This site on protein-L-isoaspartate O-methyltransferase from Hyphomicrobiales poses a problem of mixed chemistry: small hydrophobic patches lie among acidic and basic side chains, so a binder must cover the former while accommodating the latter. All structures and binding outcomes here are computational estimates, and none has been measured.

Target sequence: MRAMVDFAVHRRKMIDSQLRTNDVTDLVIIAAFGAVAREDFVAPDRRELAYIDVEQPVPGGATRRVMLTPTVFAKLVQLAEPLSTDRVLVVGSATGYEAAVLSKIAGSVVALESDPALAASASQRLASFGNVVPVTGPLPGGWPDGAPYDVILVAGAVEAGLETLKGQLALDGRLAVIEGVGGAASAVVYTRGDAEVSARFGFNAASKVLPGFEKPKAFVF

Starting minibinder, 66 residues with two helices: DLERKAAYDKMLKPIYLKHMAKFKKANEAAKKSGKITERQSLRAERRFKKALQERLARKREELLAQ

Predicted complex (target, then binder):
Amino acid sequence: MRAMVDFAVHRRKMIDSQLRTNDVTDLVIIAAFGAVAREDFVAPDRRELAYIDVEQPVPGGATRRVMLTPTVFAKLVQLAEPLSTDRVLVVGSATGYEAAVLSKIAGSVVALESDPALAASASQRLASFGNVVPVTGPLPGGWPDGAPYDVILVAGAVEAGLETLKGQLALDGRLAVIEGVGGAASAVVYTRGDAEVSARFGFNAASKVLPGFEKPKAFVF
Amino acid sequence: DLERKAAYDKMLKPIYLKHMAKFKKANEAAKKSGKITERQSLRAERRFKKALQERLARKREELLAQ
């Protein structure tokens, strides 16, 4: 490739032109997006397009996976209200990008991925992020060995199956997730209180449903 | 303008860090003295951070409107 792509310039433009214009105003979150080279987490043939506000395809898995758009991901993080001391679980870490960004904000990150090929490649990328622990297992099961979590961020959509993740929240912990499919889908935050887990609408968003969170398919004759 | 937005964030970041440092010091002292619990301390930090970020976001918008 001869065209010189200045990824740092593109990363700044993503922040200024896409994130800030879509209600991402938290300076800590903005700084985290500036500190992580998204081009290292996208497919090699899409590096020049790493910073456009689209879902990026994730190569190498058994099923088709995508990275969240930068705007949806940033707004999910902002919805979760992370602190620098928080223990975070990222569900469906895929390439590892979301875990890498959260590692710049929180105290520790567990990056859960169910696809062994994706988990292995993400672990290589995440090796330089000292507070990230990549783990492999079924996504709806979370990661009990690291529970409880102050923040659980689901890096995709779910149709069903959040109960185990809700059970792994610390008191006052937040689970940020896109619920539903298509035009009715929305980002929601669940917060664990003393007696129950409550839900709050965040913003309209849709993404690809993560493995294990699908509703059963109906028979079609 | 992209350059103006970045310049204002560079100006506001030290203000954010100064206020957060003052808050964290007072919050930790209150926790150590037993005036608040760890849970109360974490809730207070989330509330303070959110309020501070919202105030600085409004300031950035005011500066951009000039």
């Amino acid at each position: 490739m001869r065209a010189m792509v200045d990824f740092a310039v593109h990363r700044r433009k993503m922040i200024d032109s896409q994130l800030r214009t879509n209600d991402v105003t938290d300076l800590v979150i903005i700084a985290a997006f500036g500190a992580v080279a998204r081009e290292d987490f996208v497919a090699p043939d899409r590096r020049e397009l790493a910073y456009i506000d689209v879902e990026q395809p994730v190569p190498g898995g058994a099923t088709r996976r995508v990275m969240l758009t930068p705007t949806v991901f940033a707004k999910l993080v902002q919805l979760a209200e992370p602190l620098s001391t928080d223990r975070v679980l990222v569900v469906g870490s895929a390439t590892g990008y979301e875990a890498a960004v959260l590692s710049k904000i929180a105290g520790s990150v567990v990056a859960l991925e169910s696809d062994p090929a994706l988990a292995a490649s993400a672990s290589q990328r995440l090796a330089s992020f000292g507070n990230v622990v990549p783990v492999t297992g079924p996504l709806p099961g979370g990661w009990p060995d690291g529970a409880p979590y102050d923040v659980i961020l689901v890096a995709g959509a779910v149709e069903a199956g959040l109960e185990t993740l809700k059970g792994q929240l610390a008191l006052d912990g937040r689970l940020a997730v896109i619920e539903g499919v298509g035009g009715a889908a929305s980002a929601v935050v669940y917060t664990r209180g003393d007696a129950e887990v409550s839900a709050r609408f965040g913003f309209n968003a849709a993404s690809k449903v993560l493995p294990g969170f699908e509703k059963p398919k109906a028979f079609v004759f | 303008d992209l350059e103006r937005k970045a310049a204002y964030d560079k100006m506001l970041k030290p203000i954010y860090l100064k206020h957060m440092a003052k808050f964290k010091k007072a919050n930790e002292a209150a926790k150590k003295s037993g005036k608040i619990t760890e849970r109360q301390s974490l809730r207070a930090e989330r509330r303070f951070k959110k309020a501070l970020q919202e105030r600085l976001a409004r300031k950035r918008e005011e500066l951009l409107a000039q």

Each step alters the current lead, initially this starting design, and its substitutions carry forward only if predicted binding improves.

## Step 1: positions 5 and 60

Lysine 5 to serine with arginine 60 to methionine: keep or toss? Toss; predicted binding worsens sharply. Binder Lys5 only grazes the target, and binder Arg60 sits near the like charge of target Arg20. Removing that repulsion looks helpful, yet the variant cannot be placed reliably, which these contacts do not explain.

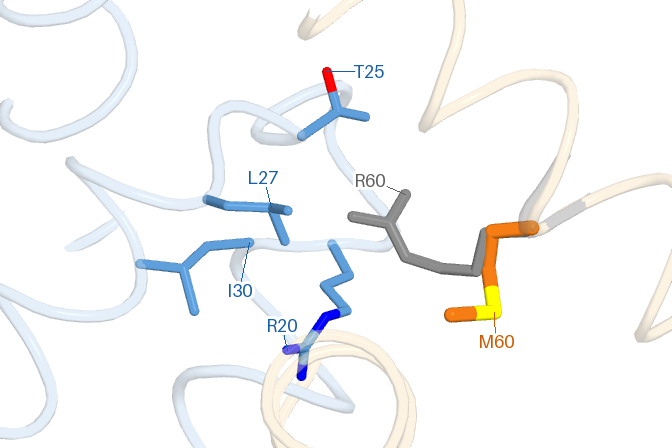
Arginine 60 to methionine, overlaid on the earlier pose near target Arg20 and Leu27, with the old side chain gray, the new orange and target residues blue. Each close-up shows one of several predicted models, with close polar atoms joined by dashes; the description keeps to bonds found in a majority of the models.

## Step 2: positions 13 and 42

Does binding rise after lysine 13 to tyrosine and leucine 42 to lysine? Yes, it is predicted to rise greatly, making this the current lead. Both old side chains make only glancing contact. Now binder Tyr13 covers target Leu27, Val28 and Ala31, while binder Lys42 forms a salt bridge with target Asp150. A ring suits the hydrophobic patch and a cation suits the acid, so either or both may contribute.

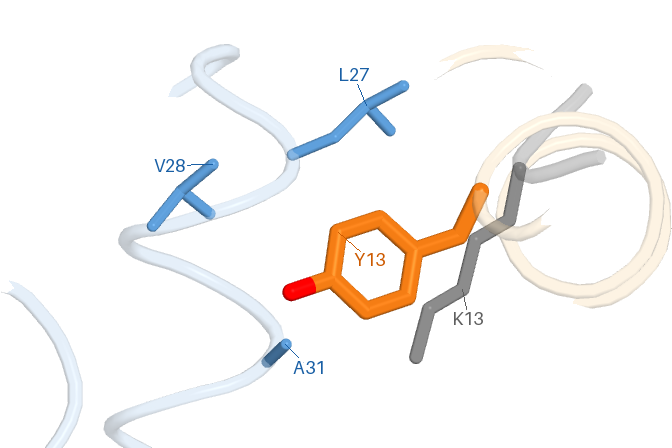
Lysine 13 to tyrosine beside target Leu27, Val28 and Ala31.

## Step 3: positions 12, 39, 53 and 56

Do leucine 12 to phenylalanine, arginine 39 to methionine, glutamine 53 to methionine and leucine 56 to glutamate gain affinity? No, predicted affinity drops steeply, and no dependable complex emerges. Methionine cannot reproduce binder Arg39's salt bridges to target Asp172 and Asp194, or binder Gln53's hydrogen bonds to target Asp26 and the Leu27 backbone, though no single cause is isolated.

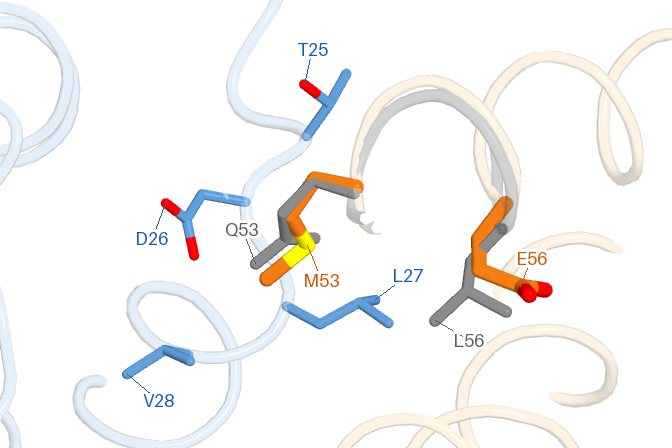
Glutamine 53 to methionine and leucine 56 to glutamate near target Asp26 and Leu27.

## Step 4: position 39

Does arginine 39 to valine strengthen, weaken or preserve binding? Preserves it, by this estimate, so the current lead stays. Valine still touches target Leu171 but loses the salt bridges to target Asp172 and Asp194. Binder Arg46 takes over the Asp172 pairing, perhaps compensating.

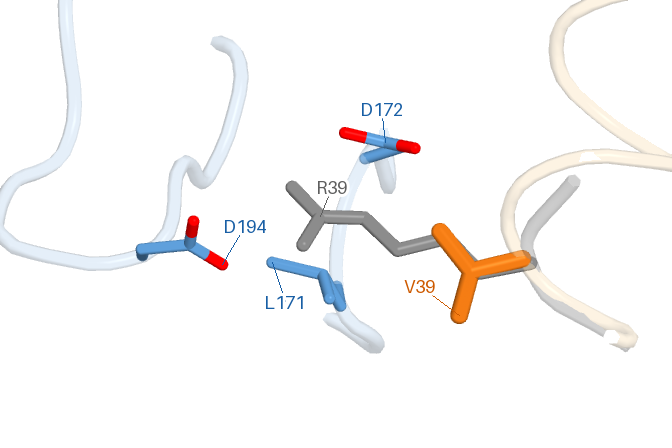
Arginine 39 to valine beside target Leu171, Asp172 and Asp194.

## Step 5: position 46

Is the arginine 46 to tyrosine variant at least as good as the current lead? No, its predicted binding falls short. Tyrosine keeps contact with target Leu83, removes a like charge beside target Arg174 and hydrogen-bonds to target Glu81. Those changes look favorable, and slightly looser contact between binder Gln53 and target Asp26 is at most a partial explanation.

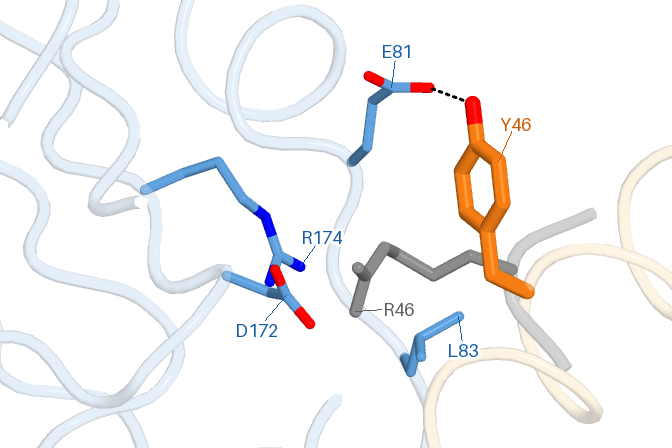
Arginine 46 to tyrosine among target Glu81, Leu83 and Arg174.

## Step 6: positions 5, 6, 46 and 53

Lysine 5 to tyrosine, alanine 6 to methionine, arginine 46 to proline and glutamine 53 to asparagine: keep or toss? Toss; computed binding is far worse, with no trustworthy placement. Binder Arg46 rests against target Leu83 and Arg174 from within the second helix, so helix-breaking proline is a plausible culprit.

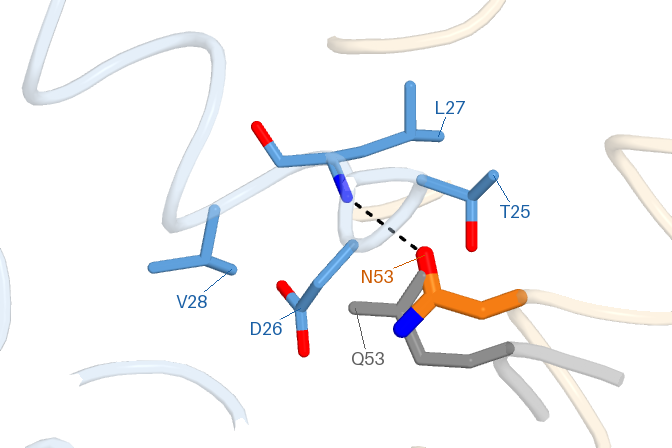
Glutamine 53 to asparagine near target Asp26 and Leu27.

## Step 7: positions 43 and 45

Does binding rise after arginine 43 to tyrosine and glutamate 45 to leucine? No, it stays about flat in the prediction, and neither is retained. Binder position 43 loses its salt bridge to target Asp172, while position 45 still touches target Leu83. A new bridge from binder Arg46 to target Glu81 may offset the loss.

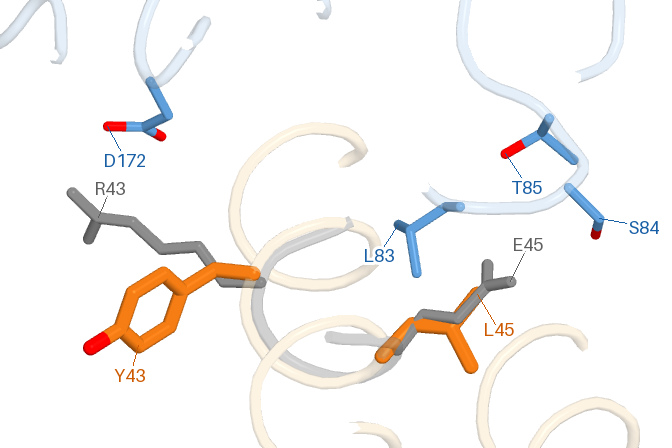
Arginine 43 to tyrosine and glutamate 45 to leucine near target Leu83 and Asp172.

## Step 8: position 6

Is alanine 6 to tryptophan a gain-of-affinity substitution? No, modelled affinity is essentially unchanged, so alanine stays. Alanine skims target Asp16 and Arg20, whereas tryptophan leans on target Arg12. Extra contact here apparently adds little.

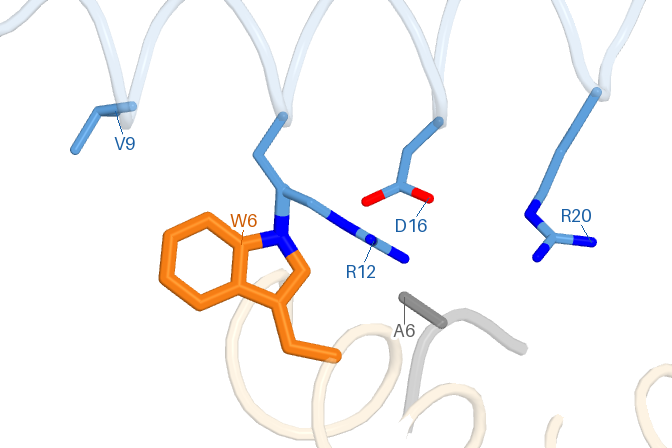
Alanine 6 to tryptophan beside target Arg12, Asp16 and Arg20.

## Step 9: positions 2, 12, 16 and 39

Do leucine 2 to glutamine, leucine 12 to phenylalanine, tyrosine 16 to phenylalanine and arginine 39 to lysine strengthen, weaken or preserve binding? They weaken it greatly, by this estimate. Binder position 2 shifts from target Asp16 to Thr21, position 39 loses target Asp172, and position 16 gains target Leu27. These modest shifts do not readily explain so large a drop.

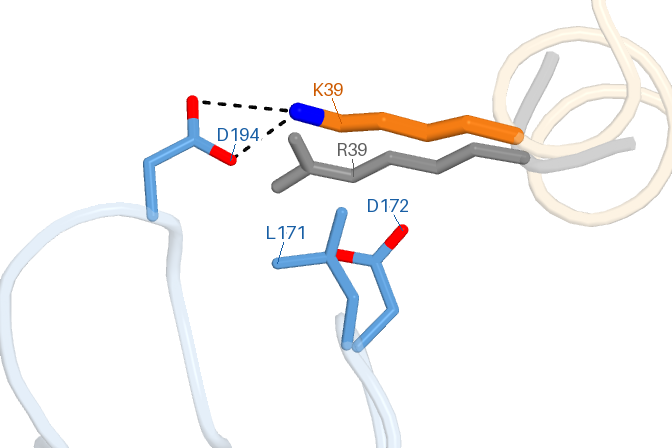
Arginine 39 to lysine beside target Leu171, Asp172 and Asp194.

## Step 10: positions 6, 13, 45 and 56

With alanine 6 to valine, tyrosine 13 to isoleucine, glutamate 45 to lysine and leucine 56 to tyrosine, does the binder match the current lead? No, it is predicted to fall short. Binder Ile13 reaches target Leu27 but misses Val28 and Ala31, and binder Gln53 loses its hydrogen bond to the target backbone. Both losses may matter.

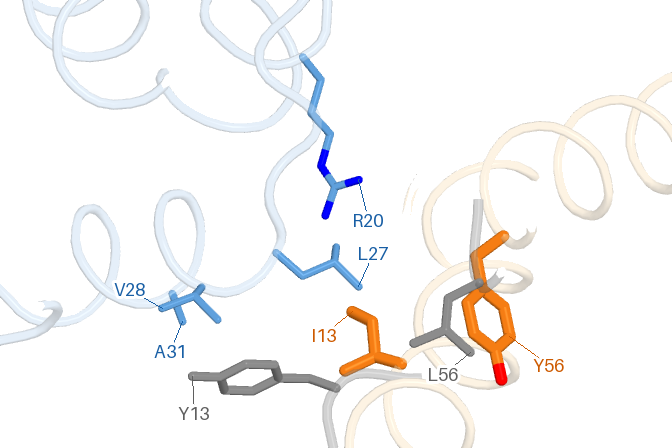
Tyrosine 13 to isoleucine and leucine 56 to tyrosine around target Leu27, Val28 and Ala31.

## Step 11: positions 9, 13, 49 and 53

Aspartate 9 to glutamate, tyrosine 13 to leucine, lysine 49 to tyrosine and glutamine 53 to asparagine: keep or toss? Toss; expected binding is much worse. Binder Glu9 preserves the bridge to target Arg20, but binder Leu13 and Asn53 hardly reach the surface. Binder Tyr49 replaces a salt bridge to target Asp26 with a hydrogen bond and releases the target Pro82 backbone. The damage may be cumulative.

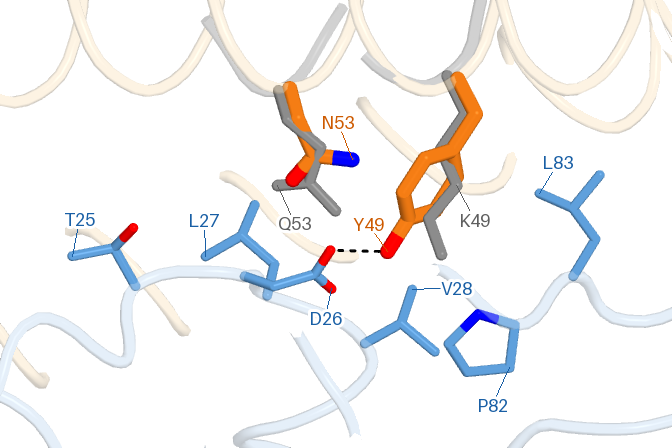
Lysine 49 to tyrosine and glutamine 53 to asparagine near target Asp26, Val28 and Pro82.

## Step 12: positions 9, 13, 42 and 60

Does binding rise after aspartate 9 to glutamate, tyrosine 13 to leucine, lysine 42 to phenylalanine and arginine 60 to lysine? No, it is predicted to fall a long way. Binder Leu13 covers only target Leu27, and binder Phe42 trades the bridge to target Asp150 for contact with Leu83, Asp172 and Arg174. This probably undoes the gain of step 2.

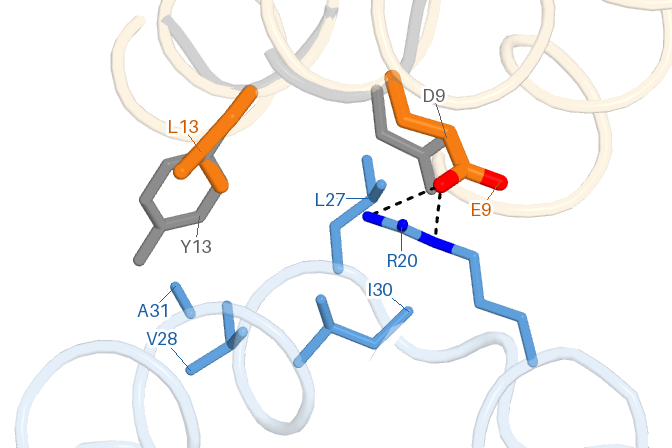
Aspartate 9 to glutamate and tyrosine 13 to leucine near target Arg20, Leu27 and Ala31.

## Step 13: position 49

Is lysine 49 to valine a gain-of-affinity substitution? No, computed affinity drops sharply, and the binder's placement becomes uncertain. The lysine pairs with target Asp26 and hydrogen-bonds to the target Pro82 backbone. Short, nonpolar valine can do neither, suggesting that lysine is an anchor.

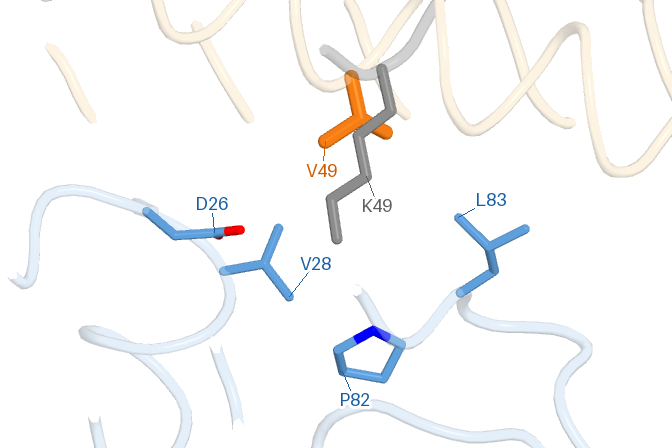
Lysine 49 to valine among target Asp26, Val28, Pro82 and Leu83.

## Step 14: position 53

Does glutamine 53 to asparagine alone strengthen, weaken or preserve binding? Strengthens it, by this estimate, and the variant becomes the current lead. Both amides hydrogen-bond to target Asp26 and the Leu27 backbone, but the shorter one may sacrifice less flexibility in doing so. Other contacts shift both ways, including loss of binder Lys42's salt bridge, so the cause is uncertain. The setbacks in steps 6 and 11 probably depend on the accompanying substitutions.

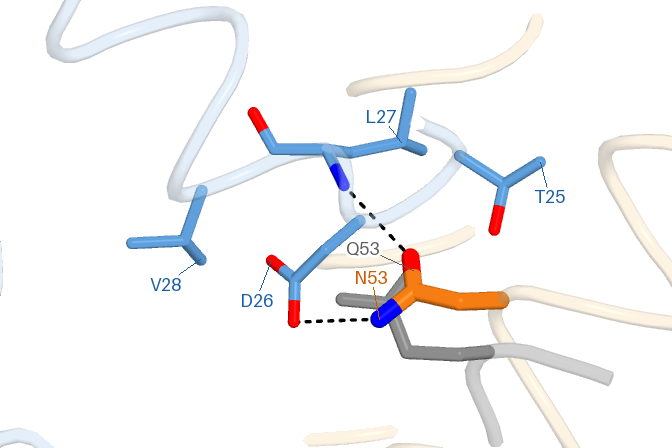
Glutamine 53 to asparagine beside target Thr25, Asp26 and Leu27.

## Step 15: positions 6, 14, 16 and 41

With alanine 6 to glutamate, proline 14 to alanine, tyrosine 16 to leucine and serine 41 to alanine, does the binder match the current lead? Yes, it surpasses it in predicted binding and replaces it. Binder Glu6 now touches target Arg12, and binder Leu16 keeps target Leu27 while ceding Val28 to binder Tyr13. Binder Lys42 regains target Asp150. Neither new alanine makes steady contact, though both may stabilize their helices. Credit cannot be assigned individually.

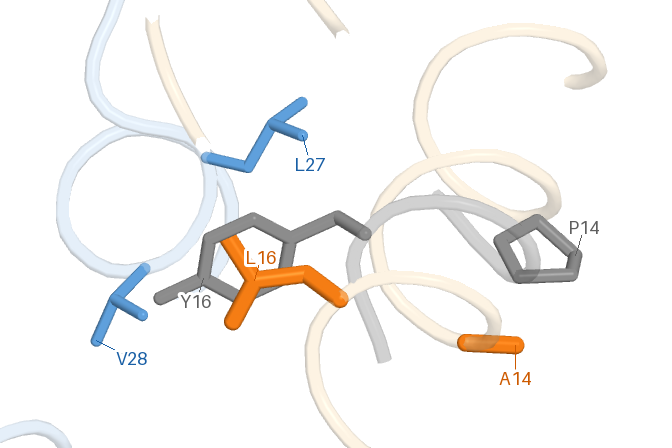
Tyrosine 16 to leucine and proline 14 to alanine with target Leu27 and Val28.

## Step 16: positions 42 and 60

Lysine 42 to methionine with arginine 60 to glutamate: keep or toss? Toss; predicted binding worsens. Binder Met42 loses the bridge to target Asp150, while position 60 swaps a bridge to target Asp16 for one to Arg20. Relieving repulsion near target Arg12 and Arg20 apparently does not cover the losses.

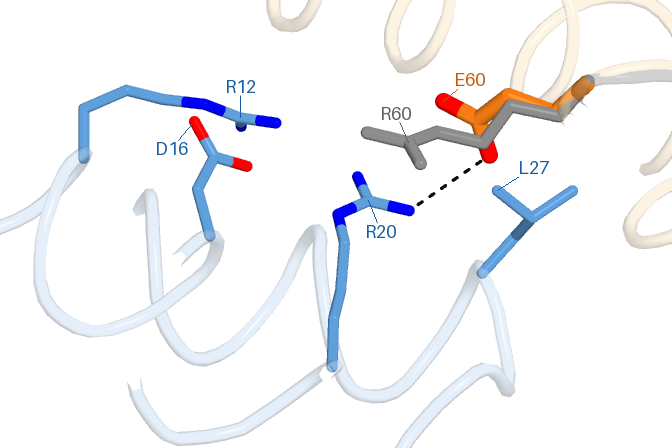
Arginine 60 to glutamate among target Arg12, Asp16 and Arg20.

## What does this target want?

The best design, from step 15, also carries the substitutions of steps 2 and 14. It has a confidently modelled interface and is predicted to bind far better than the start.

Its sequence: DLERKEAYDKMLYAILLKHMAKFKKANEAAKKSGKITERQAKRAERRFKKALNERLARKREELLAQ

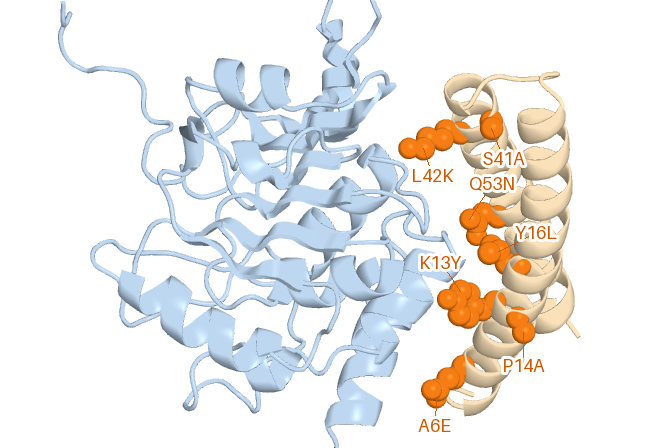
The whole complex, with the target pale blue, the binder pale orange and side chains that differ from the start as orange spheres.

The predictions favor tyrosine at binder position 13, covering target Leu27, Val28 and Ala31, and lysine at 42, facing target Asp150, although neither is tested alone. Single substitutions support lysine at 49, reaching the target Pro82 backbone, the short amide of asparagine at 53, bonding to target Asp26 and Leu27, and arginine over tyrosine at 46, beside target Leu83. Binder Asp9 and Arg60 add modelled salt bridges to target Arg20 and Asp16 respectively.

Binder positions 6, 39, 43 and 45 tolerate some change. The predictions disfavor valine at 49 and, less certainly because other substitutions accompany them, aliphatic side chains at 13, uncharged ones at 42 and proline within the second helix.